Student: How does a small binder grip a site that mixes histidines and aromatic rings with aliphatic side chains and charges of both signs? The target is a Cupin 2 conserved barrel domain-containing protein from Sphingomonas, and the binder is a 77-residue minibinder.

Target sequence: MRFKPLKSCVMAASAALALAPMTGIASAEPAPGHGRIHAFRLFTGPDGNSHVEEGSVTPGVPSAVERIHFKTTAPHSRFDWHNDPEPQYVLTLAGTLKFVTRTGESFTLRPGDVLVAEDHTGTGHAWTMLGDQPWNRAYVVLAKGAKTSFVADPHR

Starting binder sequence: SLEKRKKRLLIQYEQAKGAIKNGKDSVTDEEYEEAKGYLKDMKKVVKKIKKDPDNLEELLDELEELIKDFLRVMPNA

Modelled complex:
Amino acid sequence: MRFKPLKSCVMAASAALALAPMTGIASAEPAPGHGRIHAFRLFTGPDGNSHVEEGSVTPGVPSAVERIHFKTTAPHSRFDWHNDPEPQYVLTLAGTLKFVTRTGESFTLRPGDVLVAEDHTGTGHAWTMLGDQPWNRAYVVLAKGAKTSFVADPHR
Amino acid sequence: SLEKRKKRLLIQYEQAKGAIKNGKDSVTDEEYEEAKGYLKDMKKVVKKIKKDPDNLEELLDELEELIKDFLRVMPNA
């Protein structure tokens, strides 16, 4: 029967006109390869270990910031097990590092990557520098209660 | 709970002791000396924490701030 009583395209479609901005809002997700800001997130799981999510930082979403500061570290350095002291972005301008957690998770942080550092407790992480470049980076410390715009990739 | 918090912070203190030994070459001499100063202060606070103090929460606040100060002068992250 044809007659789906749902000439609903008429009603729902008309209501969808009012939702056109929401459709546009929903499609505000950046297209692949356009404005993608590659990122990793370190966080403490319920097991007390640091864990890793790979994903991106959503452009155009502001975060309240307490401070920004810059550091450089000589090539061939390493830093043993530790936590991140505060919620922060780490913006990697130069250098390549391998990060590891006690669970055996690892990732390589490269120039242009963002680290969302949120593993404030537990067993923490360690890292080793790769190659011959210094690690030049900015730390962007979030204001209390502020959130990042990190979005984990669907293939965690 | 204060007991869970105490256990967490004592673990982080032990991690800081290990990290400074293995991280000397990853920081400037000034940063290293400053980090050693924070560890020295942490040790004093930890000794008080282990004596079953009446002011445990205040000591844990102090220890937590010292741990953060240490991490800020070490390579951080």

Tutor: It has to cover nonpolar surface while finding partners for the polar groups it buries. Every structure and outcome we discuss is a computed prediction, with no measurement behind it. Each mutant is made from, and compared with, the best design so far, which we call the template.

Student: What happens with A to K at position 77, the binder's C-terminal residue?

Tutor: That is expected to reduce affinity greatly. In the template, the backbone of A77 hydrogen bonds to the target's H82, H125 and W127, and the residue rests against target Y139. With lysine, the binder has no reliable placement. A long, charged side chain probably fits poorly among those rings.

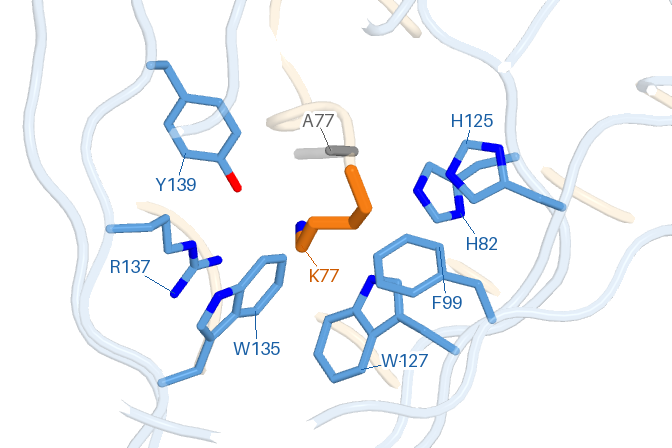
A to K at position 77 is shown with the old side chain gray, the new one orange, and target residues including H82, H125, W127 and Y139 blue. Throughout, dashed lines are the polar contacts of just the one model drawn; only those that persist from model to model count as bonds in the text.

Student: And A to Q at position 77?

Tutor: It too is expected to reduce affinity sharply. The binding arrangement becomes uncertain, so none of alanine's contacts can be assumed to survive. Glutamine is neutral, which suggests that length or polarity is a problem here even without charge.

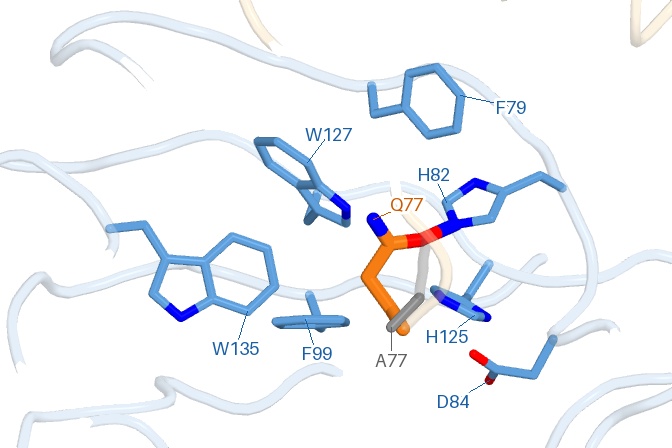
A to Q at position 77 appears with target H82, D84, H125 and W127.

Student: What about P to W at position 75, in the same terminal loop?

Tutor: Predicted affinity is about unchanged, so proline stays. P75 lies against target F79 and W127, with backbone hydrogen bonds to R137 and Y139. Tryptophan preserves all of that and reaches target T73. Elsewhere, binder Q15 gains a bond to the backbone of target W81, while binder A19 loses touch with F79. The gains and losses may cancel.

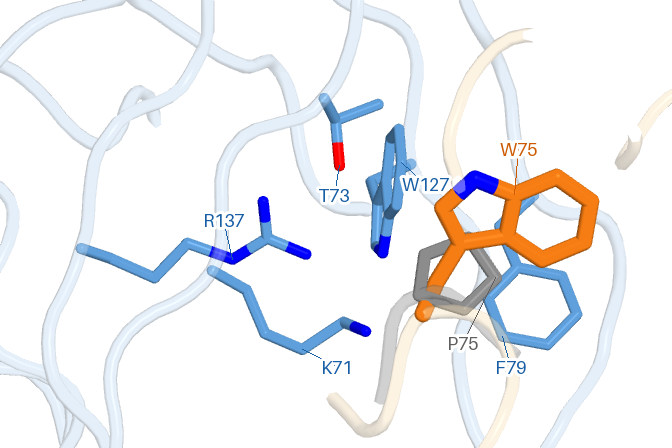
P to W at position 75 is drawn with target T73, F79, W127 and R137.

Student: How does A to Y at position 77 fare?

Tutor: A large reduction in affinity is expected. Where alanine sits in a defined set of hydrogen bonds, tyrosine yields no trustworthy complex. Its ring is presumably too bulky, even with aromatic neighbours.

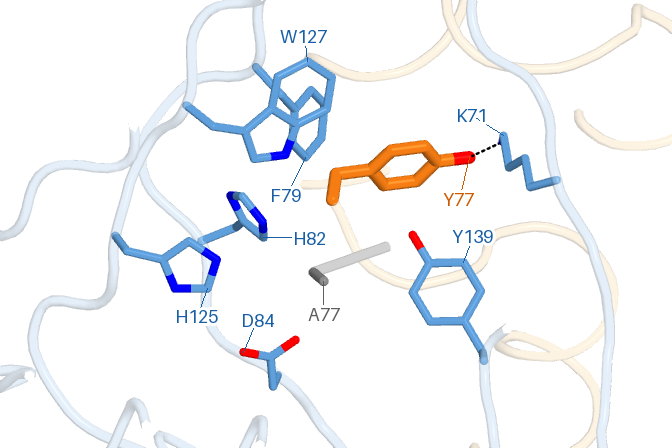
A to Y at position 77 is shown among target F79, H82, H125, W127 and Y139.

Student: In the binder's second helix, what does E to R at position 31 do?

Tutor: It is expected to reduce affinity severely. E31 forms a salt bridge with target K71, and arginine would set one positive charge against another. That repulsion is an inference, because the mutant has no dependable bound structure.

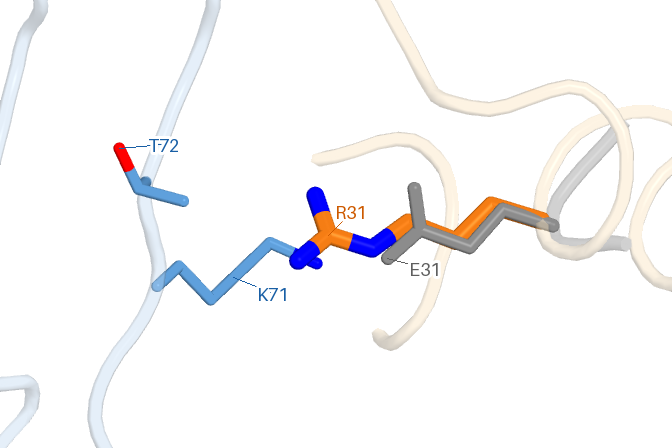
E to R at position 31 is overlaid on the template's pose beside target K71 and T72.

Student: And A to V at position 77?

Tutor: This substitution is expected to enhance affinity, and the mutant becomes the template. Valine keeps the backbone bonds to target H82, H125 and W127 and the contact with Y139, and adds packing against V90, F99 and A117. Its two extra carbons seem to fill a small hydrophobic space that alanine leaves empty. Elsewhere, binder N22 gains contact with target R78, and binder N76 loses a backbone bond to Y139.

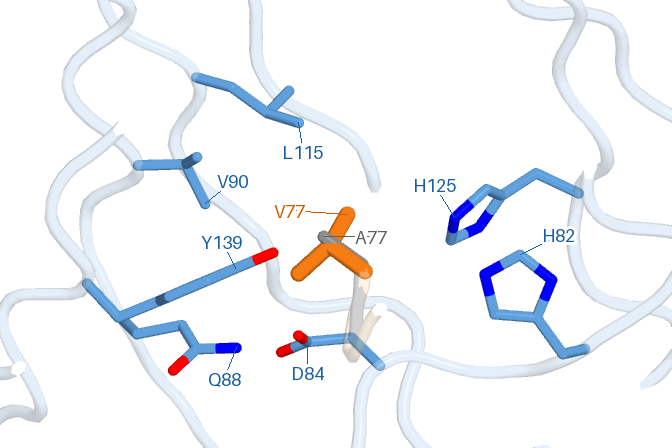
A to V at position 77 appears with target H82, V90, L115, H125 and Y139.

Student: With V77 in place, what about P to V at position 75?

Tutor: Affinity is expected to stay much the same, and the template keeps proline. Valine retains the backbone bonds and the packing against target F79 and W127, and also touches H82. Binder N22 lets go of target R78, with no evident net cost.

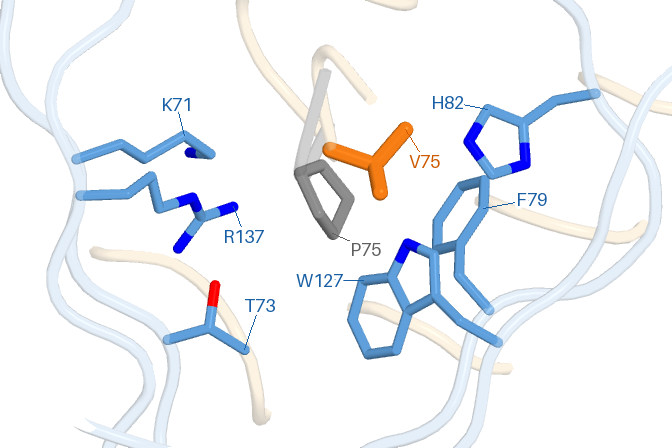
P to V at position 75 is drawn with target F79, H82, W127 and R137.

Student: What follows from V to I at position 77?

Tutor: That is expected to reduce affinity greatly, so valine remains. Isoleucine still meets target V90, A117 and Y139, but it loses F99 and the backbone bond to H125, and now presses against H125 and D84. The pocket appears so tight that one more carbon disturbs the backbone's fit.

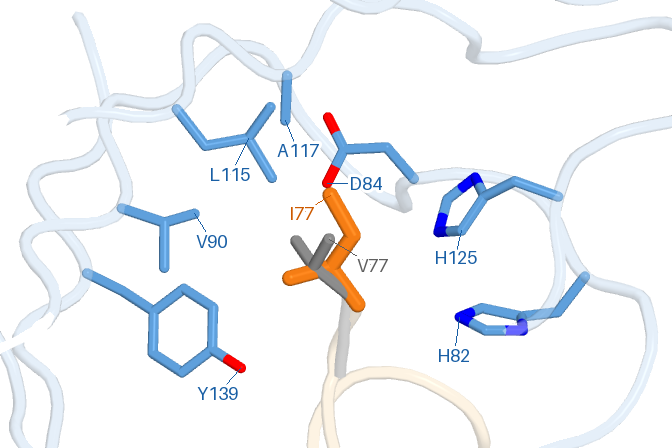
V to I at position 77 is shown with target D84, V90, A117, H125 and Y139.

Student: In the first helix, how about N to W at position 22?

Tutor: Expect a steep reduction in affinity. N22 hydrogen bonds to target R78 and D80, whereas the mutant cannot be placed with confidence. A small amide can both donate and accept hydrogen bonds, and probably suits this charged loop better than a large indole.

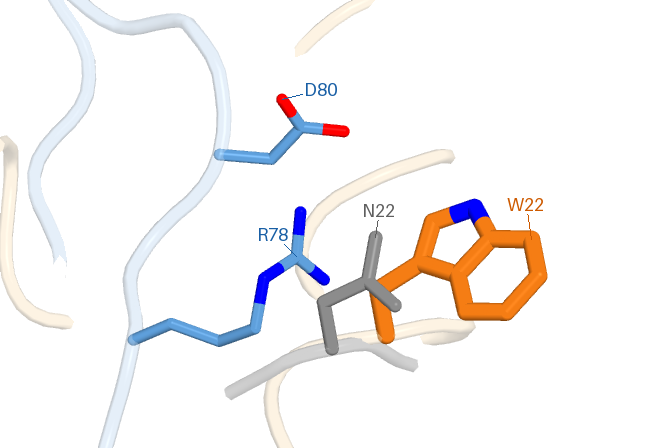
N to W at position 22 is overlaid on the template's pose near target R78 and D80.

Student: And R to K at position 72, in the third helix?

Tutor: No real change in affinity is expected, and arginine stays. Both residues form a salt bridge with target E86 while lying near the positive R67. Lysine adds packing against target P85 and E86, and binder V77 loses contact with A117. The unchanged charge may be what matters most.

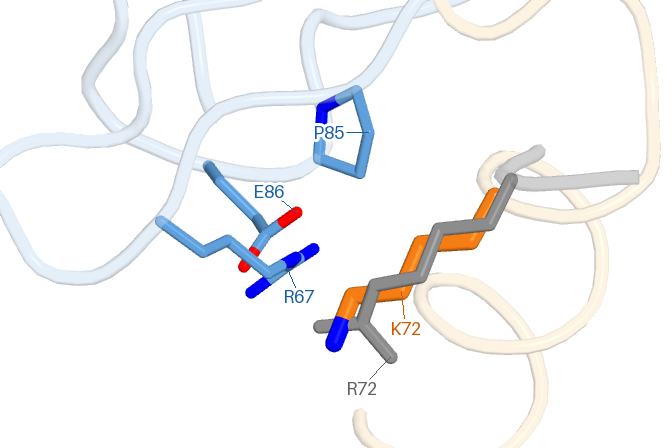
R to K at position 72 appears with target R67, P85 and E86.

Student: What does P to L at position 75 give?

Tutor: It is expected to reduce affinity. Leucine keeps proline's contacts and adds target K71. Binder N22 loses target R78, but that also happens with valine here, at no net cost. Nor is size alone the answer, since tryptophan is tolerated in the starting design. The contacts leave this result unexplained.

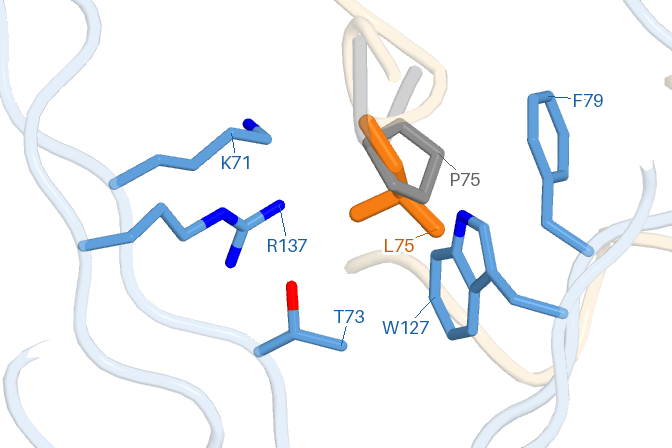
P to L at position 75 is drawn with target K71, F79 and W127.

Student: What about A to P at position 19?

Tutor: Reduced affinity is the expectation. Either residue touches target F79, but in the mutant, binder N22 parts from target R78 and binder V77 from target A117. Proline lacks the backbone NH that a helix uses for hydrogen bonding, so it may distort the first helix.

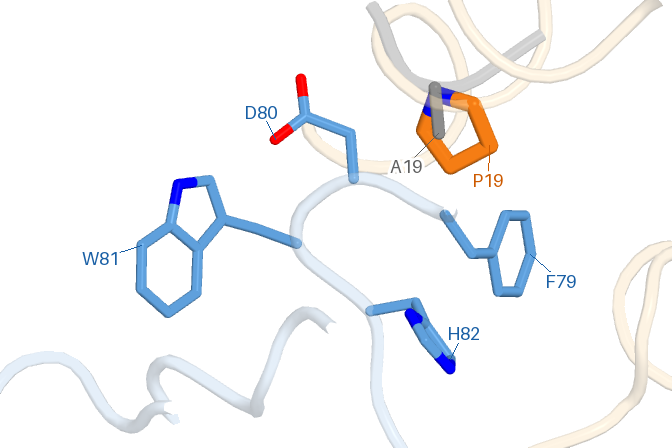
A to P at position 19 is shown beside target F79, D80, W81 and H82.

Student: How does E to Q at position 31 compare with the template?

Tutor: It is expected to reduce affinity markedly, and no convincing complex emerges. Glutamine has nearly the shape of glutamate but cannot make its salt bridge with target K71. Taken with the arginine mutant, this suggests that the negative charge itself is needed.

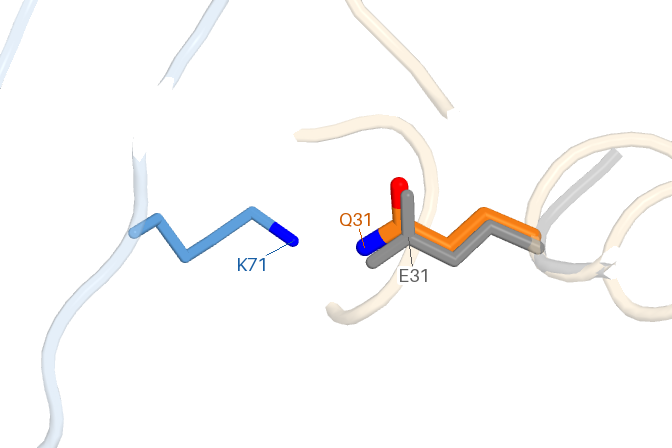
E to Q at position 31 is overlaid on the template's pose next to target K71.

Student: And K to Y at position 68?

Tutor: This one is expected to reduce affinity, so lysine is retained. K68 leans on target P85. Tyrosine does too, and also packs against and hydrogen bonds to E86. Binder R8 and S26 gain contacts, while N22 loses target R78. These changes offer no clear cause, and they show that added contacts need not improve a design.

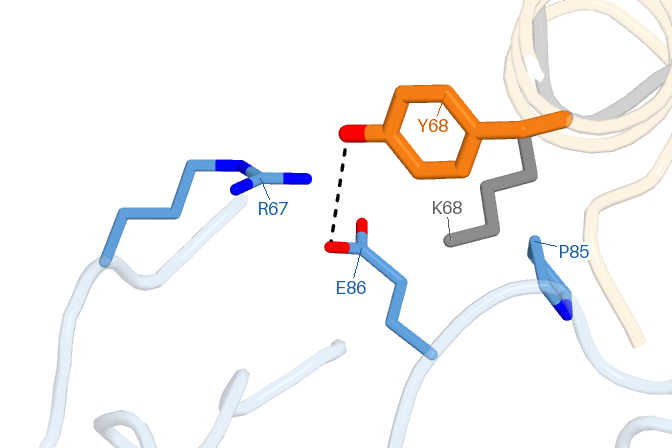
K to Y at position 68 appears with target R67, P85 and E86.

Student: What happens with R to E at position 5?

Tutor: It is expected to enhance affinity greatly, and this mutant, which also carries V77, becomes the template. R5, in the first helix, has no lasting contact with the target, whereas E5 forms a salt bridge with target K144. The binder also shifts: its Q12 trades target N83 for the backbone of P85, and its Q15 leaves W81 and T123 for the backbone of H120. Binder R8 now lies near K144, so glutamate may help by offsetting positive charge in this region.

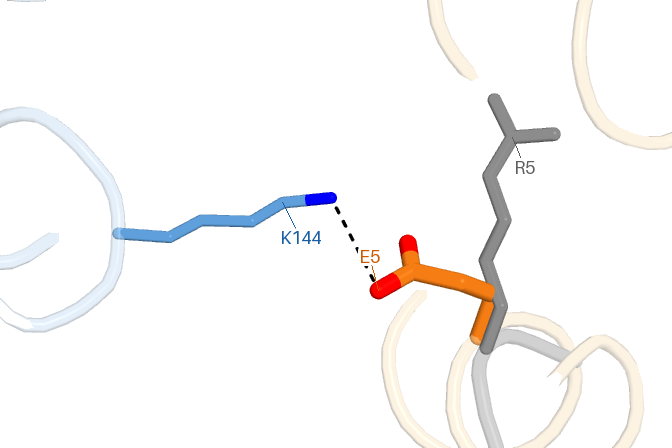
R to E at position 5 is shown with target K144, with the earlier binder laid onto the mutant's pose.

Student: And G to N at position 18?

Tutor: Enhanced affinity is expected, and the substitution joins the template. Glycine has no consistent partner on the target, while asparagine hydrogen bonds to the backbone of target W81. Replacing a flexible glycine might also steady the helix.

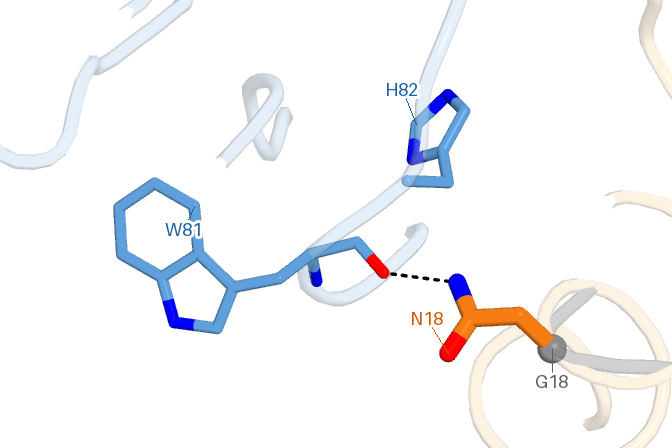
G to N at position 18 is drawn beside target W81 and H82.

Student: Which design ranks highest overall?

Tutor: The one combining A to V at position 77, R to E at position 5 and G to N at position 18. Its interface is confidently modelled, and its predicted affinity is far above that of the start.

Final binder sequence: SLEKEKKRLLIQYEQAKNAIKNGKDSVTDEEYEEAKGYLKDMKKVVKKIKKDPDNLEELLDELEELIKDFLRVMPNV

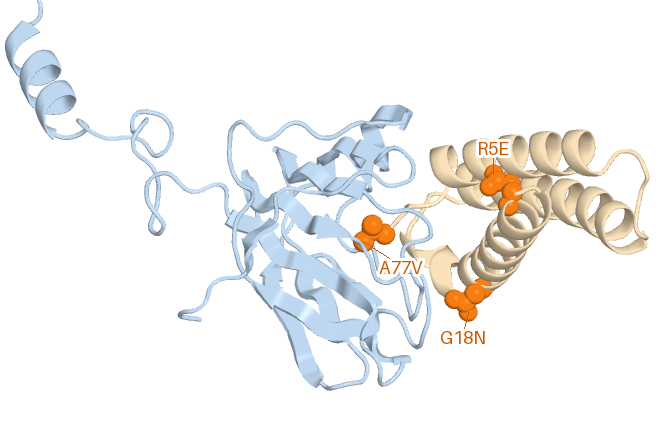
The whole final complex has the target in pale blue and the binder in pale orange, with side chains that differ from the start as orange spheres.

Student: So what does this target want from a binder?

Tutor: The predictions favor a terminal loop seated among the target's rings. Position 77 does best with valine, a compact hydrophobic residue that meets target V90, F99 and Y139. Beside it, binder N76 hydrogen bonds to target H69 and Q88, and P75 covers F79 and W127, a job that valine or tryptophan also manages.

They also favor glutamate at position 31, facing target K71, and small amides at positions 18 and 22, along the target loop around D80 and W81. Glutamate is preferred to arginine at position 5, although its salt bridge to K144 is absent from the final model, so that bond may not be the whole reason. Position 72 accepts arginine or lysine.

The predictions argue against anything larger than valine at 77, loss of the negative charge at 31, tryptophan at 22, proline within the helix at 19, leucine at 75 and tyrosine at 68.